User: The target is the NEAT domain of hemin/hemoglobin-binding protein 1 from Listeria monocytogenes: LKDGTYSVDYTVIQGDSDSASMANDYFDKPATVTVNGGKSTVSLQVNHSKWITGLWVEGNAVSVTSKNASSDTRKVSFPVSTLSNPVNAKIKVDIDDDDLNYHHEYQIKLRFDEGSAKAL

The starting binder is a nanobody, numbered sequentially along its chain: AVQLQASGGGFVQPGGSLRLSCAASGFTRSPLMMGWFRQAPGKEREFVSAIGLRSGNTYYADSVKGRFTISRDNSKNTVYLQMNSLRAEDTATYYCAASFIFFKDPESVAYWGQGTQVTVSS

Co-folded model of the target and the binder:
């Protein structure tokens, strides 16, 4: 892709296969991708933000760029090494209530549909 | 209290069909997904199918793809599993399950229902 800002579709897939991960439902579509000097930075929104206590892409914690408490969402930003192949990531979910103690962490991948890119 | 009430099990010959139902009540917060696991005698509980309660996205174990269809009725808080082309290896107790993320692994399931028996035998 040329330098610029794009809307890009993506799917969250399982860490050990090409099948969609159930974690995909936490990720709002599309992503925004900014290309500068051949380096890509992704911005996207996650829902159920209170439950998602960790998100790492290529081993690095994502940057939180905004939060919306009323919709329970947040936007995150992170560099990616490529848009052509699935990108390794990890998500942590913690829900800690009087009647629920749910704590899980999963390996996932982000699969960008580079052909879906539309200049913004 | 959370309740997941599964029904629709039974005895069927190979090649036959069954439809399982799971009615949900008592959630103080909506889980992200509902679905089904199964357990045959002497085996570990295994993932069968799930549906995203917000997205409607469906997920299937490879062993059931093309034969089983999961669906949801939003007005009844109920999920259904249509099981076609049943085989002897589908014989198991089927458990309705609800979870928040990635519940292919039984330990990631937040809530379990009672089992319903499916027996496929000639």
């Amino acid at each position: 892709l040329k330098d610029g800002t794009y809307s890009v579709d993506y799917t969250v897939i399982q860490g050990d296969s090409d099948s969609a991960s159930m974690a995909n439902d936490y990720f709002d579509k599309p992503a925004t991708v900014t290309v500068n000097g051949g380096k890509s930075t992704v911005s996207l929104q996650v829902n159920h933000s209170k439950w998602i206590t960790g998100l790492w892409v290529e081993g690095n914690a994502v940057s939180v760029t905004s939060k919306n408490a009323s919709s329970d969402t947040r936007k995150v930003s992170f560099p990616v090494s490529t848009l052509s192949n699935p990108v390794n990531a990890k998500i942590k979910v913690d829900i800690d209530d009087d009647d629920l103690n749910y704590h899980h962490e999963y390996q996932i991948k982000l699969r960008f549909d580079e052909g879906s890119a539309k200049a913004l | 209290a959370v309740q997941l009430q599964a029904s629709g099990g039974g005895f069927v010959q190979p090649g036959g069909s069954l439809r399982l139902s799971c009615a949900a009540s008592g959630f103080t917060r909506s889980p992200l997904m509902m679905g089904w696991f199964r357990q045959a005698p002497g085996k570990e509980r295994e993932f069968v199918s799930a549906i995203g309660l917000r997205s409607g996205n469906t997920y299937y174990a490879d062993s059931v793809k093309g034969r089983f269809t999961i669906s949801r009725d939003n007005s009844k808080n109920t999920v259904y599993l249509q099981m076609n082309s049943l085989r002897a290896e589908d014989t198991a107790t089927y458990y309705c399950a609800a979870s928040f993320i990635f519940f292919k692994d039984p330990e990631s399931v937040a809530y379990w229902g009672q089992g319903t028996q499916v027996t496929v035998s000639s």

How does it sit?

Expert: Its CDR3 lays Phe100 and Ile101 against a hydrophobic target surface that includes Tyr26, Trp51, Val93, Ile95 and Tyr102. Binder Met33, Phe47, Ala50 and Tyr59 gather around target Met22, while CDR2 hydrogen-bonds to target Asp25 and CDR1 forms a salt bridge with target Asp97. All structures and outcomes here are computed, with no experimental confirmation.

User: Each round starts from the baseline, the best design so far. Would Phe103Leu strengthen the binder's grip?

Expert: No, predicted binding stays roughly where it was, and the baseline stands. In CDR3, phenylalanine only grazes target Met22, whereas leucine settles against it. Binder Ala50 loses its own contact with that methionine, so the changes may offset each other.

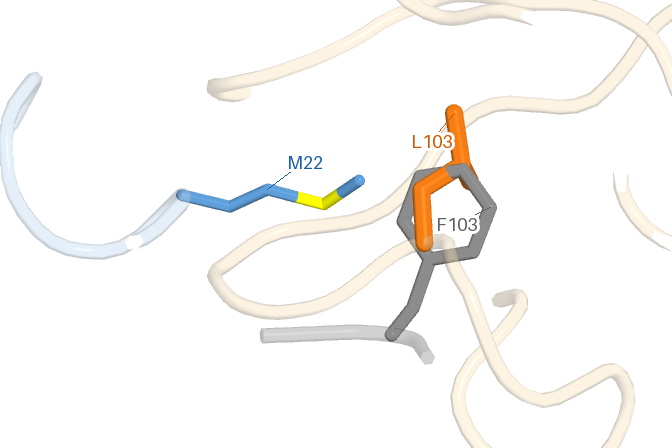
Phe103Leu beside target Met22, with the old side chain gray, the new one orange and target residues blue. The close-ups each come from a single predicted structure, whose polar contacts are dashed; only those that persist from model to model count as bonds in the text.

User: Is Glu107Thr a gain, a loss or neutral for binding?

Expert: Neutral, by prediction, so Glu107 stays. This CDR3 position hydrogen-bonds to target His104 through its backbone, which threonine does too. That probably explains why the side chain matters little.

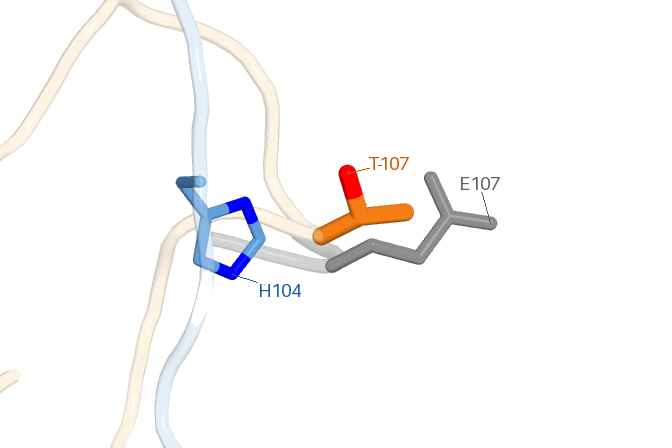
Glu107Thr beside target His104.

User: Would Phe102Asn bind more weakly than the baseline, or more strongly?

Expert: More strongly, the prediction says, and it is carried forward. Phenylalanine in CDR3 rests against target Tyr106; asparagine keeps that contact and adds a hydrogen bond. A small amide plausibly suits the tyrosine's hydroxyl better. Binder Tyr111 also gains contact with target Leu100.

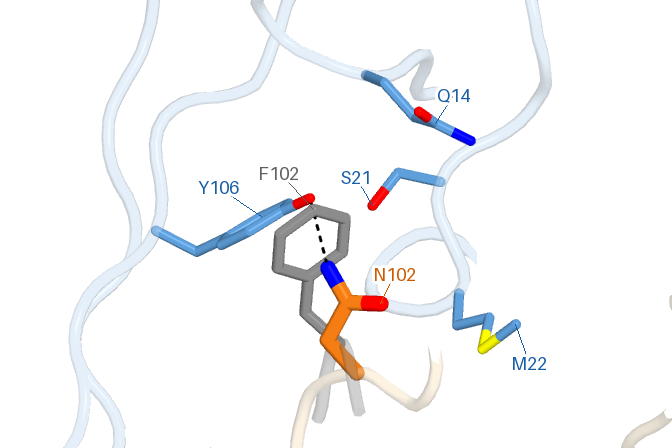
Phe102Asn with target Gln14, Ser21, Met22 and Tyr106.

User: Would Thr28Arg, Arg29Ile and Met33Phe together compromise the hold?

Expert: Unlikely; the hold is predicted to tighten, and all three CDR1 replacements join the baseline. Thr28 hardly reaches the target's acidic stretch, but Arg28 forms salt bridges with its Asp97 and Asp98. Ile29 gives up the old arginine's bridges to target Asp97 and Asp99, lying against Trp51 and Asp97. Phe33 keeps target Met22 covered and also meets Asp25. Charge and nonpolar bulk may be better placed, though no single replacement can take the credit.

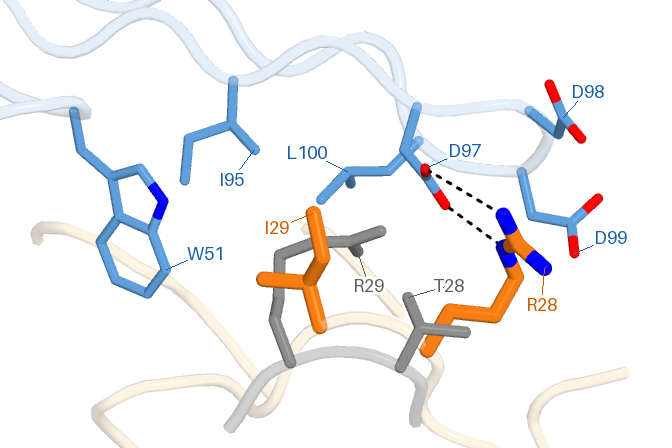
Thr28Arg and Arg29Ile with target Trp51, Asp97, Asp98 and Asp99.

User: How should a variant with Arg28Lys, Ile29His and Ala110Trp rank against the baseline?

Expert: Far below it in predicted binding, so it is dropped. No reliable pose emerges, leaving the new contacts unknown. In the baseline, Arg28 pairs with target aspartates, Ile29 meets target Trp51, and CDR3's Ala110 sits against target Tyr102. Tryptophan might crowd that spot, but any of the three could be responsible.

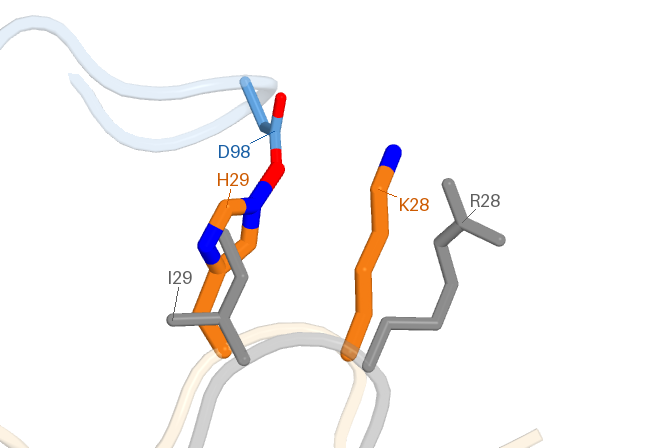
Arg28Lys and Ile29His near target Asp98, with the old binder laid onto the new pose.

User: Would Phe33Lys strengthen the grip?

Expert: No, the modelled grip weakens greatly, and Phe33 stays. Lysine still lies against target Met22 and Asp25, even adding a hydrogen bond to the former's backbone and a salt bridge to the latter. Those bonds may not repay the cost of stripping water from a charge and removing a ring from beside methionine.

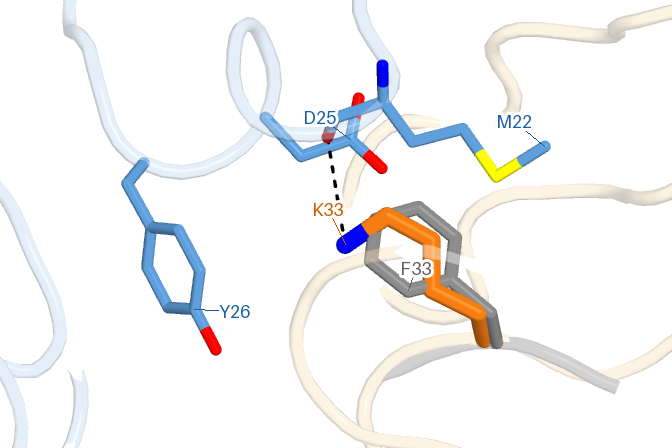
Phe33Lys with target Met22, Asp25 and Tyr26.

User: Gain, loss or neutral for Arg28Thr, Phe100Tyr and Pro106Glu together?

Expert: Neutral in predicted binding, so none is kept from this round. Thr28 trades salt bridges with target Asp97 and Asp98 for a hydrogen bond to Asp99. Tyr100 preserves the ring's packing and adds a backbone hydrogen bond to target Tyr102. Binder position 106, in CDR3, makes no lasting contact either way. Small opposing effects could be hidden here.

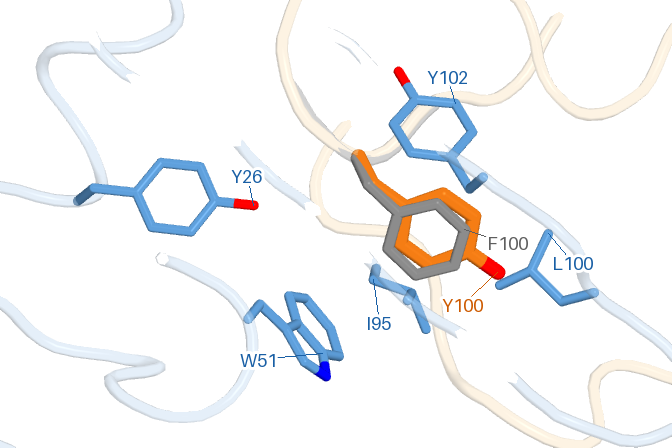
Phe100Tyr with target Tyr26, Trp51, Ile95, Leu100 and Tyr102.

User: Would Asn57Ser with Phe100Tyr be weaker or stronger?

Expert: Slightly stronger, as computed, and both enter the baseline. In CDR2, Asn57 hydrogen-bonds to target Asp25, which the shorter serine scarcely reaches. Tyr100 again keeps the hydrophobic contacts and adds the backbone bond to target Tyr102, while binder Tyr59 picks up target Ala20. This round alone cannot separate the two replacements.

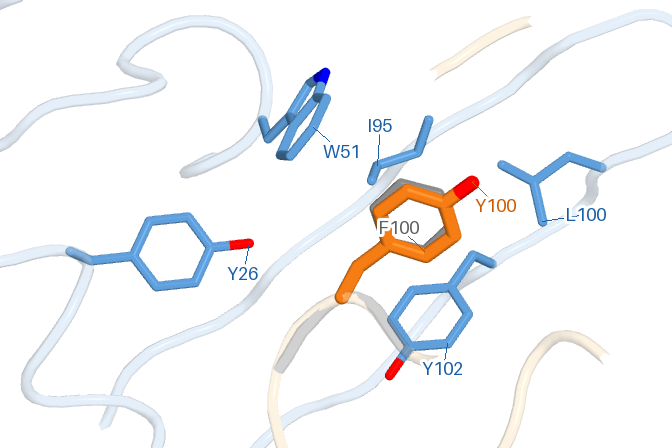
Phe100Tyr among target Tyr26, Trp51, Ile95, Leu100 and Tyr102.

User: Is Arg54Asn likely to compromise the hold?

Expert: No, the hold is expected to tighten, and Asn54 is adopted. The CDR2 arginine hydrogen-bonds to target Asn47 and leans on His48; asparagine merely brushes that histidine. The contacts do not explain the improvement, though holding a long, charged side chain there may cost more than it returns.

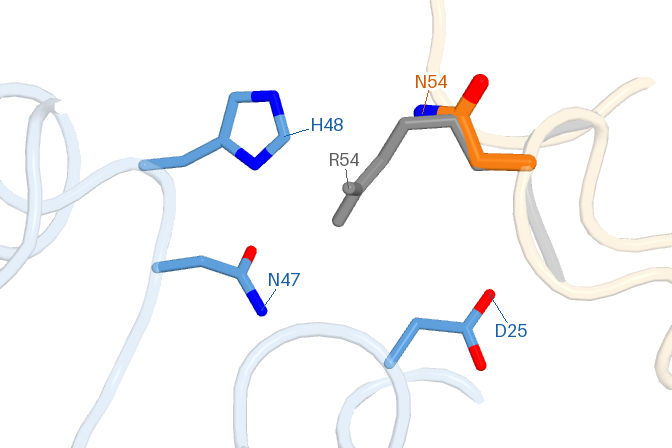
Arg54Asn with target Asp25, Asn47 and His48.

User: Where would Leu32Gln, Ile101Phe and Ser108Leu together rank?

Expert: Far below the baseline in predicted binding, with no trustworthy placement, so they are discarded. In the baseline, CDR1's Leu32 nestles against target Tyr26, His48 and Trp51. Ile101 fits among target Ala23, Tyr26, Ile91, Val93 and Tyr102, and binder Ser108 bonds to that last tyrosine through its backbone. Added polarity at 32 or bulk at 101 could spoil the hydrophobic fit, but neither is tested alone.

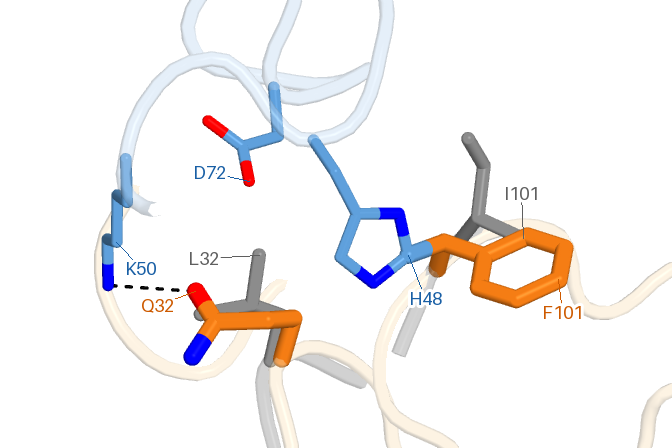
Leu32Gln and Ile101Phe with target His48, Lys50 and Asp72, the old binder laid onto the new pose.

User: Would going back with Tyr100Phe strengthen the grip?

Expert: No, computed binding is about the same, and Tyr100 remains. Both rings contact target Trp51, Ile95, Leu100 and Tyr102, and both backbones bond to target Tyr26. The hydroxyl appears dispensable.

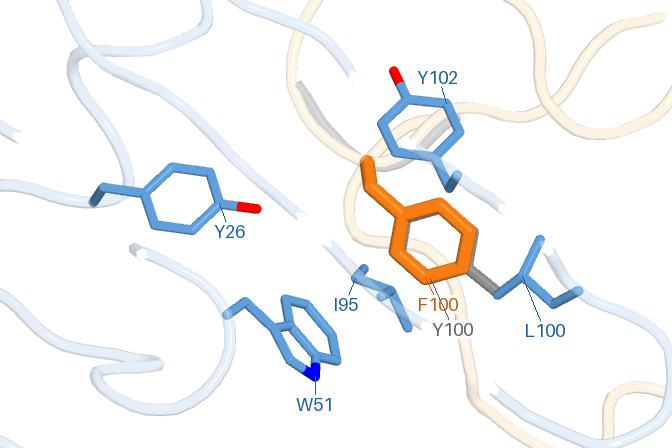
Tyr100Phe with target Tyr26, Trp51, Ile95, Leu100 and Tyr102.

User: How would you label Ala50Tyr, Tyr59Lys and Asn102Met together: gain, loss or neutral?

Expert: A large predicted loss, leaving the baseline unchanged. The variant's pose is too uncertain to read. Beforehand, CDR2's Ala50 and Tyr59 both touch target Met22, and binder Asn102 meets target Tyr106. Extra bulk and charge around the methionine are plausible causes, though the replacement at 102 may contribute.

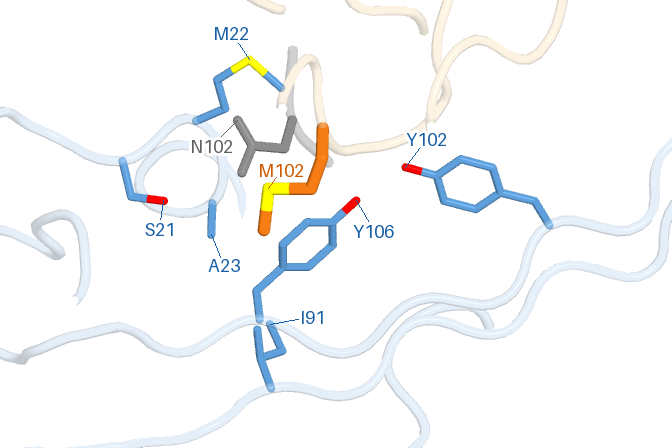
Asn102Met with target Ser21, Met22, Ala23, Ile91, Tyr102 and Tyr106.

User: Would the reversal Ser57Asn bind more weakly or more strongly?

Expert: More weakly, according to the prediction, so Ser57 stays. Asparagine restores the hydrogen bond to target Asp25, but binder Ala50, Ile101 and Glu107 lose contacts with target Met22, Ile91 and His104, respectively. Although Ile101 finds other partners, the overall seating may be poorer. With the neutral reversal at 100, this suggests that serine supplies the earlier pair's slight gain.

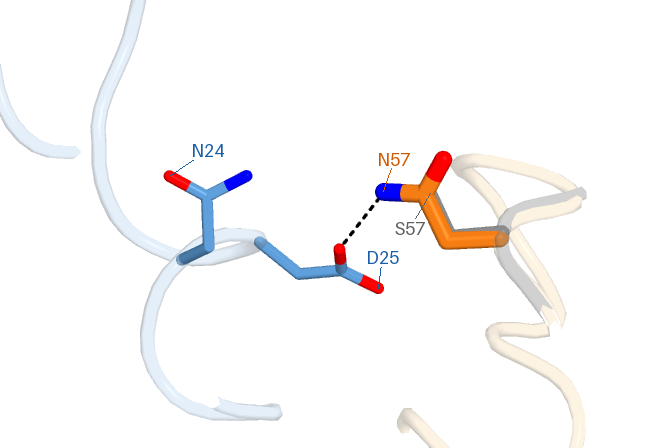
Ser57Asn beside target Asn24 and Asp25.

User: Would Arg28His compromise the hold?

Expert: Unlikely; the modelled hold stays about the same, and Arg28 is retained. Histidine still lies against target Asp97, with a hydrogen bond in place of the salt bridge. A polar partner seems sufficient for this acidic stretch.

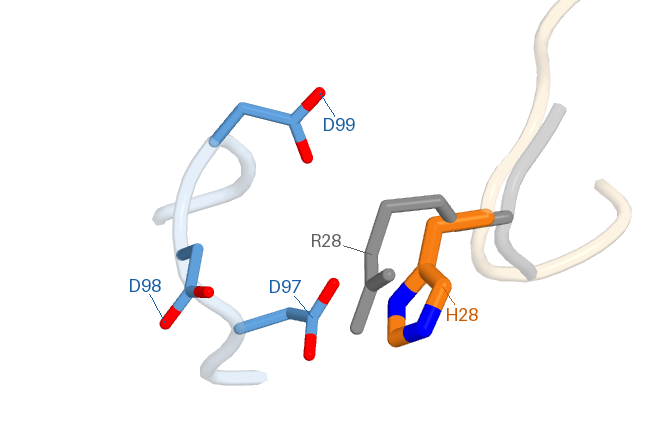
Arg28His with target Asp97, Asp98 and Asp99.

User: How does Lys104His with Ser108Asn rank?

Expert: Far below the baseline for predicted binding, and neither is kept. His104 in the binder exchanges lysine's salt bridge to target Asp16 for contacts with target Gln14 and Met22. Asn108 keeps the backbone bond to target Tyr102 and adds a hydrogen bond to the target's own His104. However, binder Ile101 and Glu107 lose their backbone bonds to those two residues, suggesting that the pair unsettles CDR3.

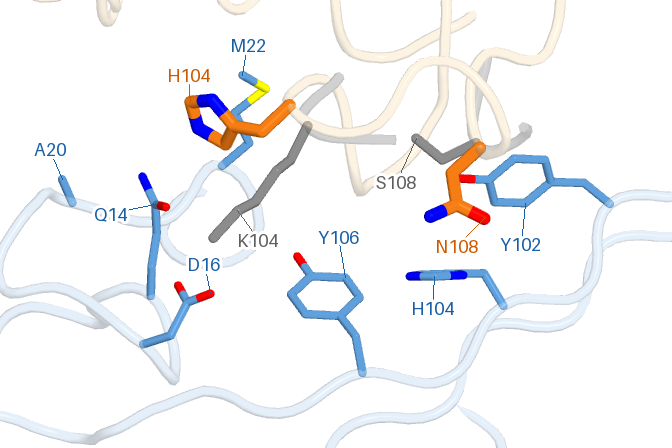
Lys104His and Ser108Asn with target Gln14, Asp16, Met22, Tyr102 and His104.

User: Would Ile29Lys, Tyr59Gln and Asp105Leu strengthen the grip?

Expert: No, they are predicted to weaken it sharply, and the baseline stands. Lys29 keeps isoleucine's neighbours but brings a charge beside target Trp51 and Ile95. Gln59 hydrogen-bonds to target Gln14 and the Ala20 backbone and still touches Met22, yet lacks the ring that spans target Ala20, Ser21 and Met22. In CDR3, Leu105 loses aspartate's faint contact with target Tyr106. Reduced aromatic cover may matter, but the effects are entangled.

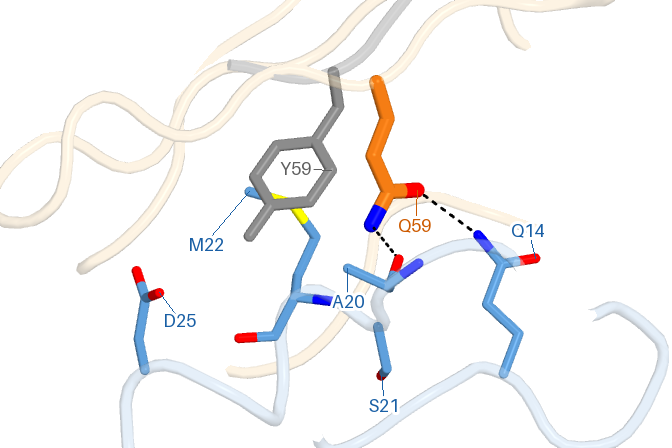
Tyr59Gln with target Gln14, Ala20, Ser21, Met22 and Asp25.

User: Is Lys104Tyr a gain, a loss or neutral?

Expert: Neutral, as modelled, so Lys104 stays. Tyrosine replaces the salt bridge to target Asp16 with a hydrogen bond and rests against that aspartate and target Tyr106. Binder Ile101 loses some hydrophobic contacts, perhaps cancelling any benefit. A positive charge at 104 appears optional.

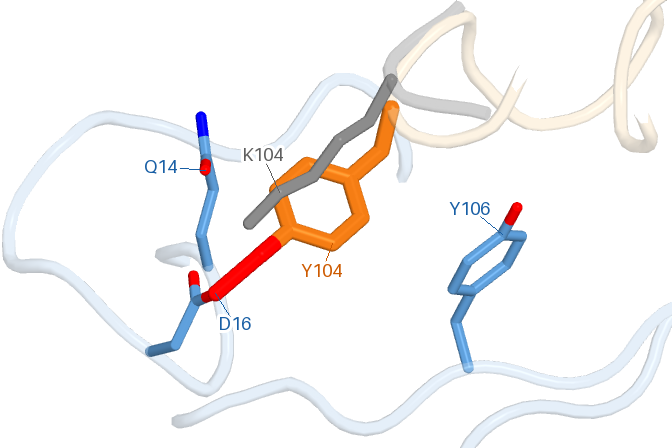
Lys104Tyr with target Gln14, Asp16 and Tyr106.

User: On the present baseline, would Phe103Leu be weaker or stronger?

Expert: Stronger, by prediction, and it is carried forward. Both side chains contact target Met22, and no new contact explains the gain. Leucine may fit better now that binder Phe33 also borders the methionine. The same replacement is neutral in the starting design, so its value seems to depend on its surroundings.

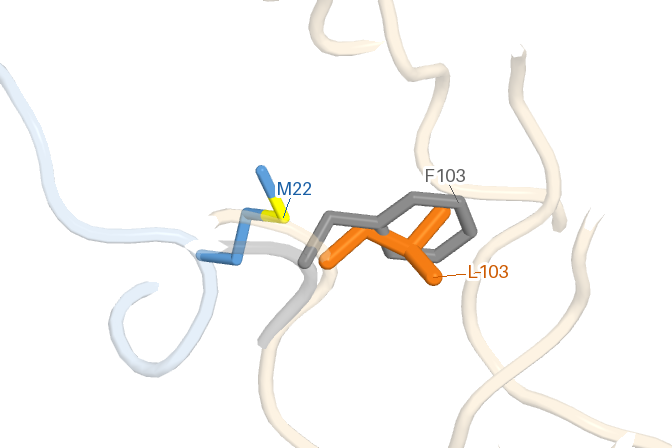
Phe103Leu beside target Met22.

User: Which design comes out best overall?

Expert: The one carrying Thr28Arg, Arg29Ile, Met33Phe, Arg54Asn, Asn57Ser, Phe100Tyr, Phe102Asn and Phe103Leu. Its interface is confidently modelled, and its predicted binding is far better than the starting design's.

Its sequence is: AVQLQASGGGFVQPGGSLRLSCAASGFRISPLFMGWFRQAPGKEREFVSAIGLNSGSTYYADSVKGRFTISRDNSKNTVYLQMNSLRAEDTATYYCAASYINLKDPESVAYWGQGTQVTVSS

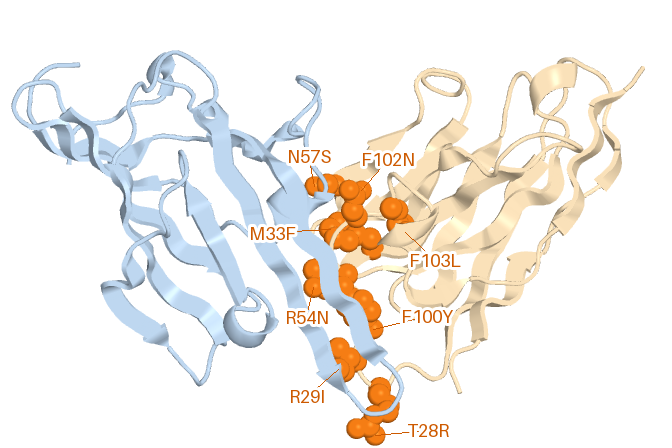
The final complex, with the target pale blue, the binder pale orange and side chains that differ from the start as orange spheres.

User: What does this target want from a binder?

Expert: The predictions favor nonpolar cover in two places. An aromatic ring at binder position 100, either phenylalanine or tyrosine, joins Ile101, Leu32 and Ile29 on the surface around target Tyr26, Trp51 and Tyr102. Binder Phe33, Phe47, Ala50, Tyr59 and Leu103 enclose target Met22.

Around these patches, they favor polar binder residues: arginine or histidine at 28 facing target Asp97, lysine or tyrosine at 104 facing target Asp16, and asparagine at 102 beside target Tyr106. In CDR2, the shorter Asn54 and Ser57 are preferred despite making less contact.

They argue against lysine at binder position 33 and, less specifically, against combinations that bring charge, polarity or extra bulk into the nonpolar patches or disturb CDR3's backbone bonds to target Tyr102 and His104 together. An added hydrogen bond or salt bridge is not enough reason to expect tighter binding.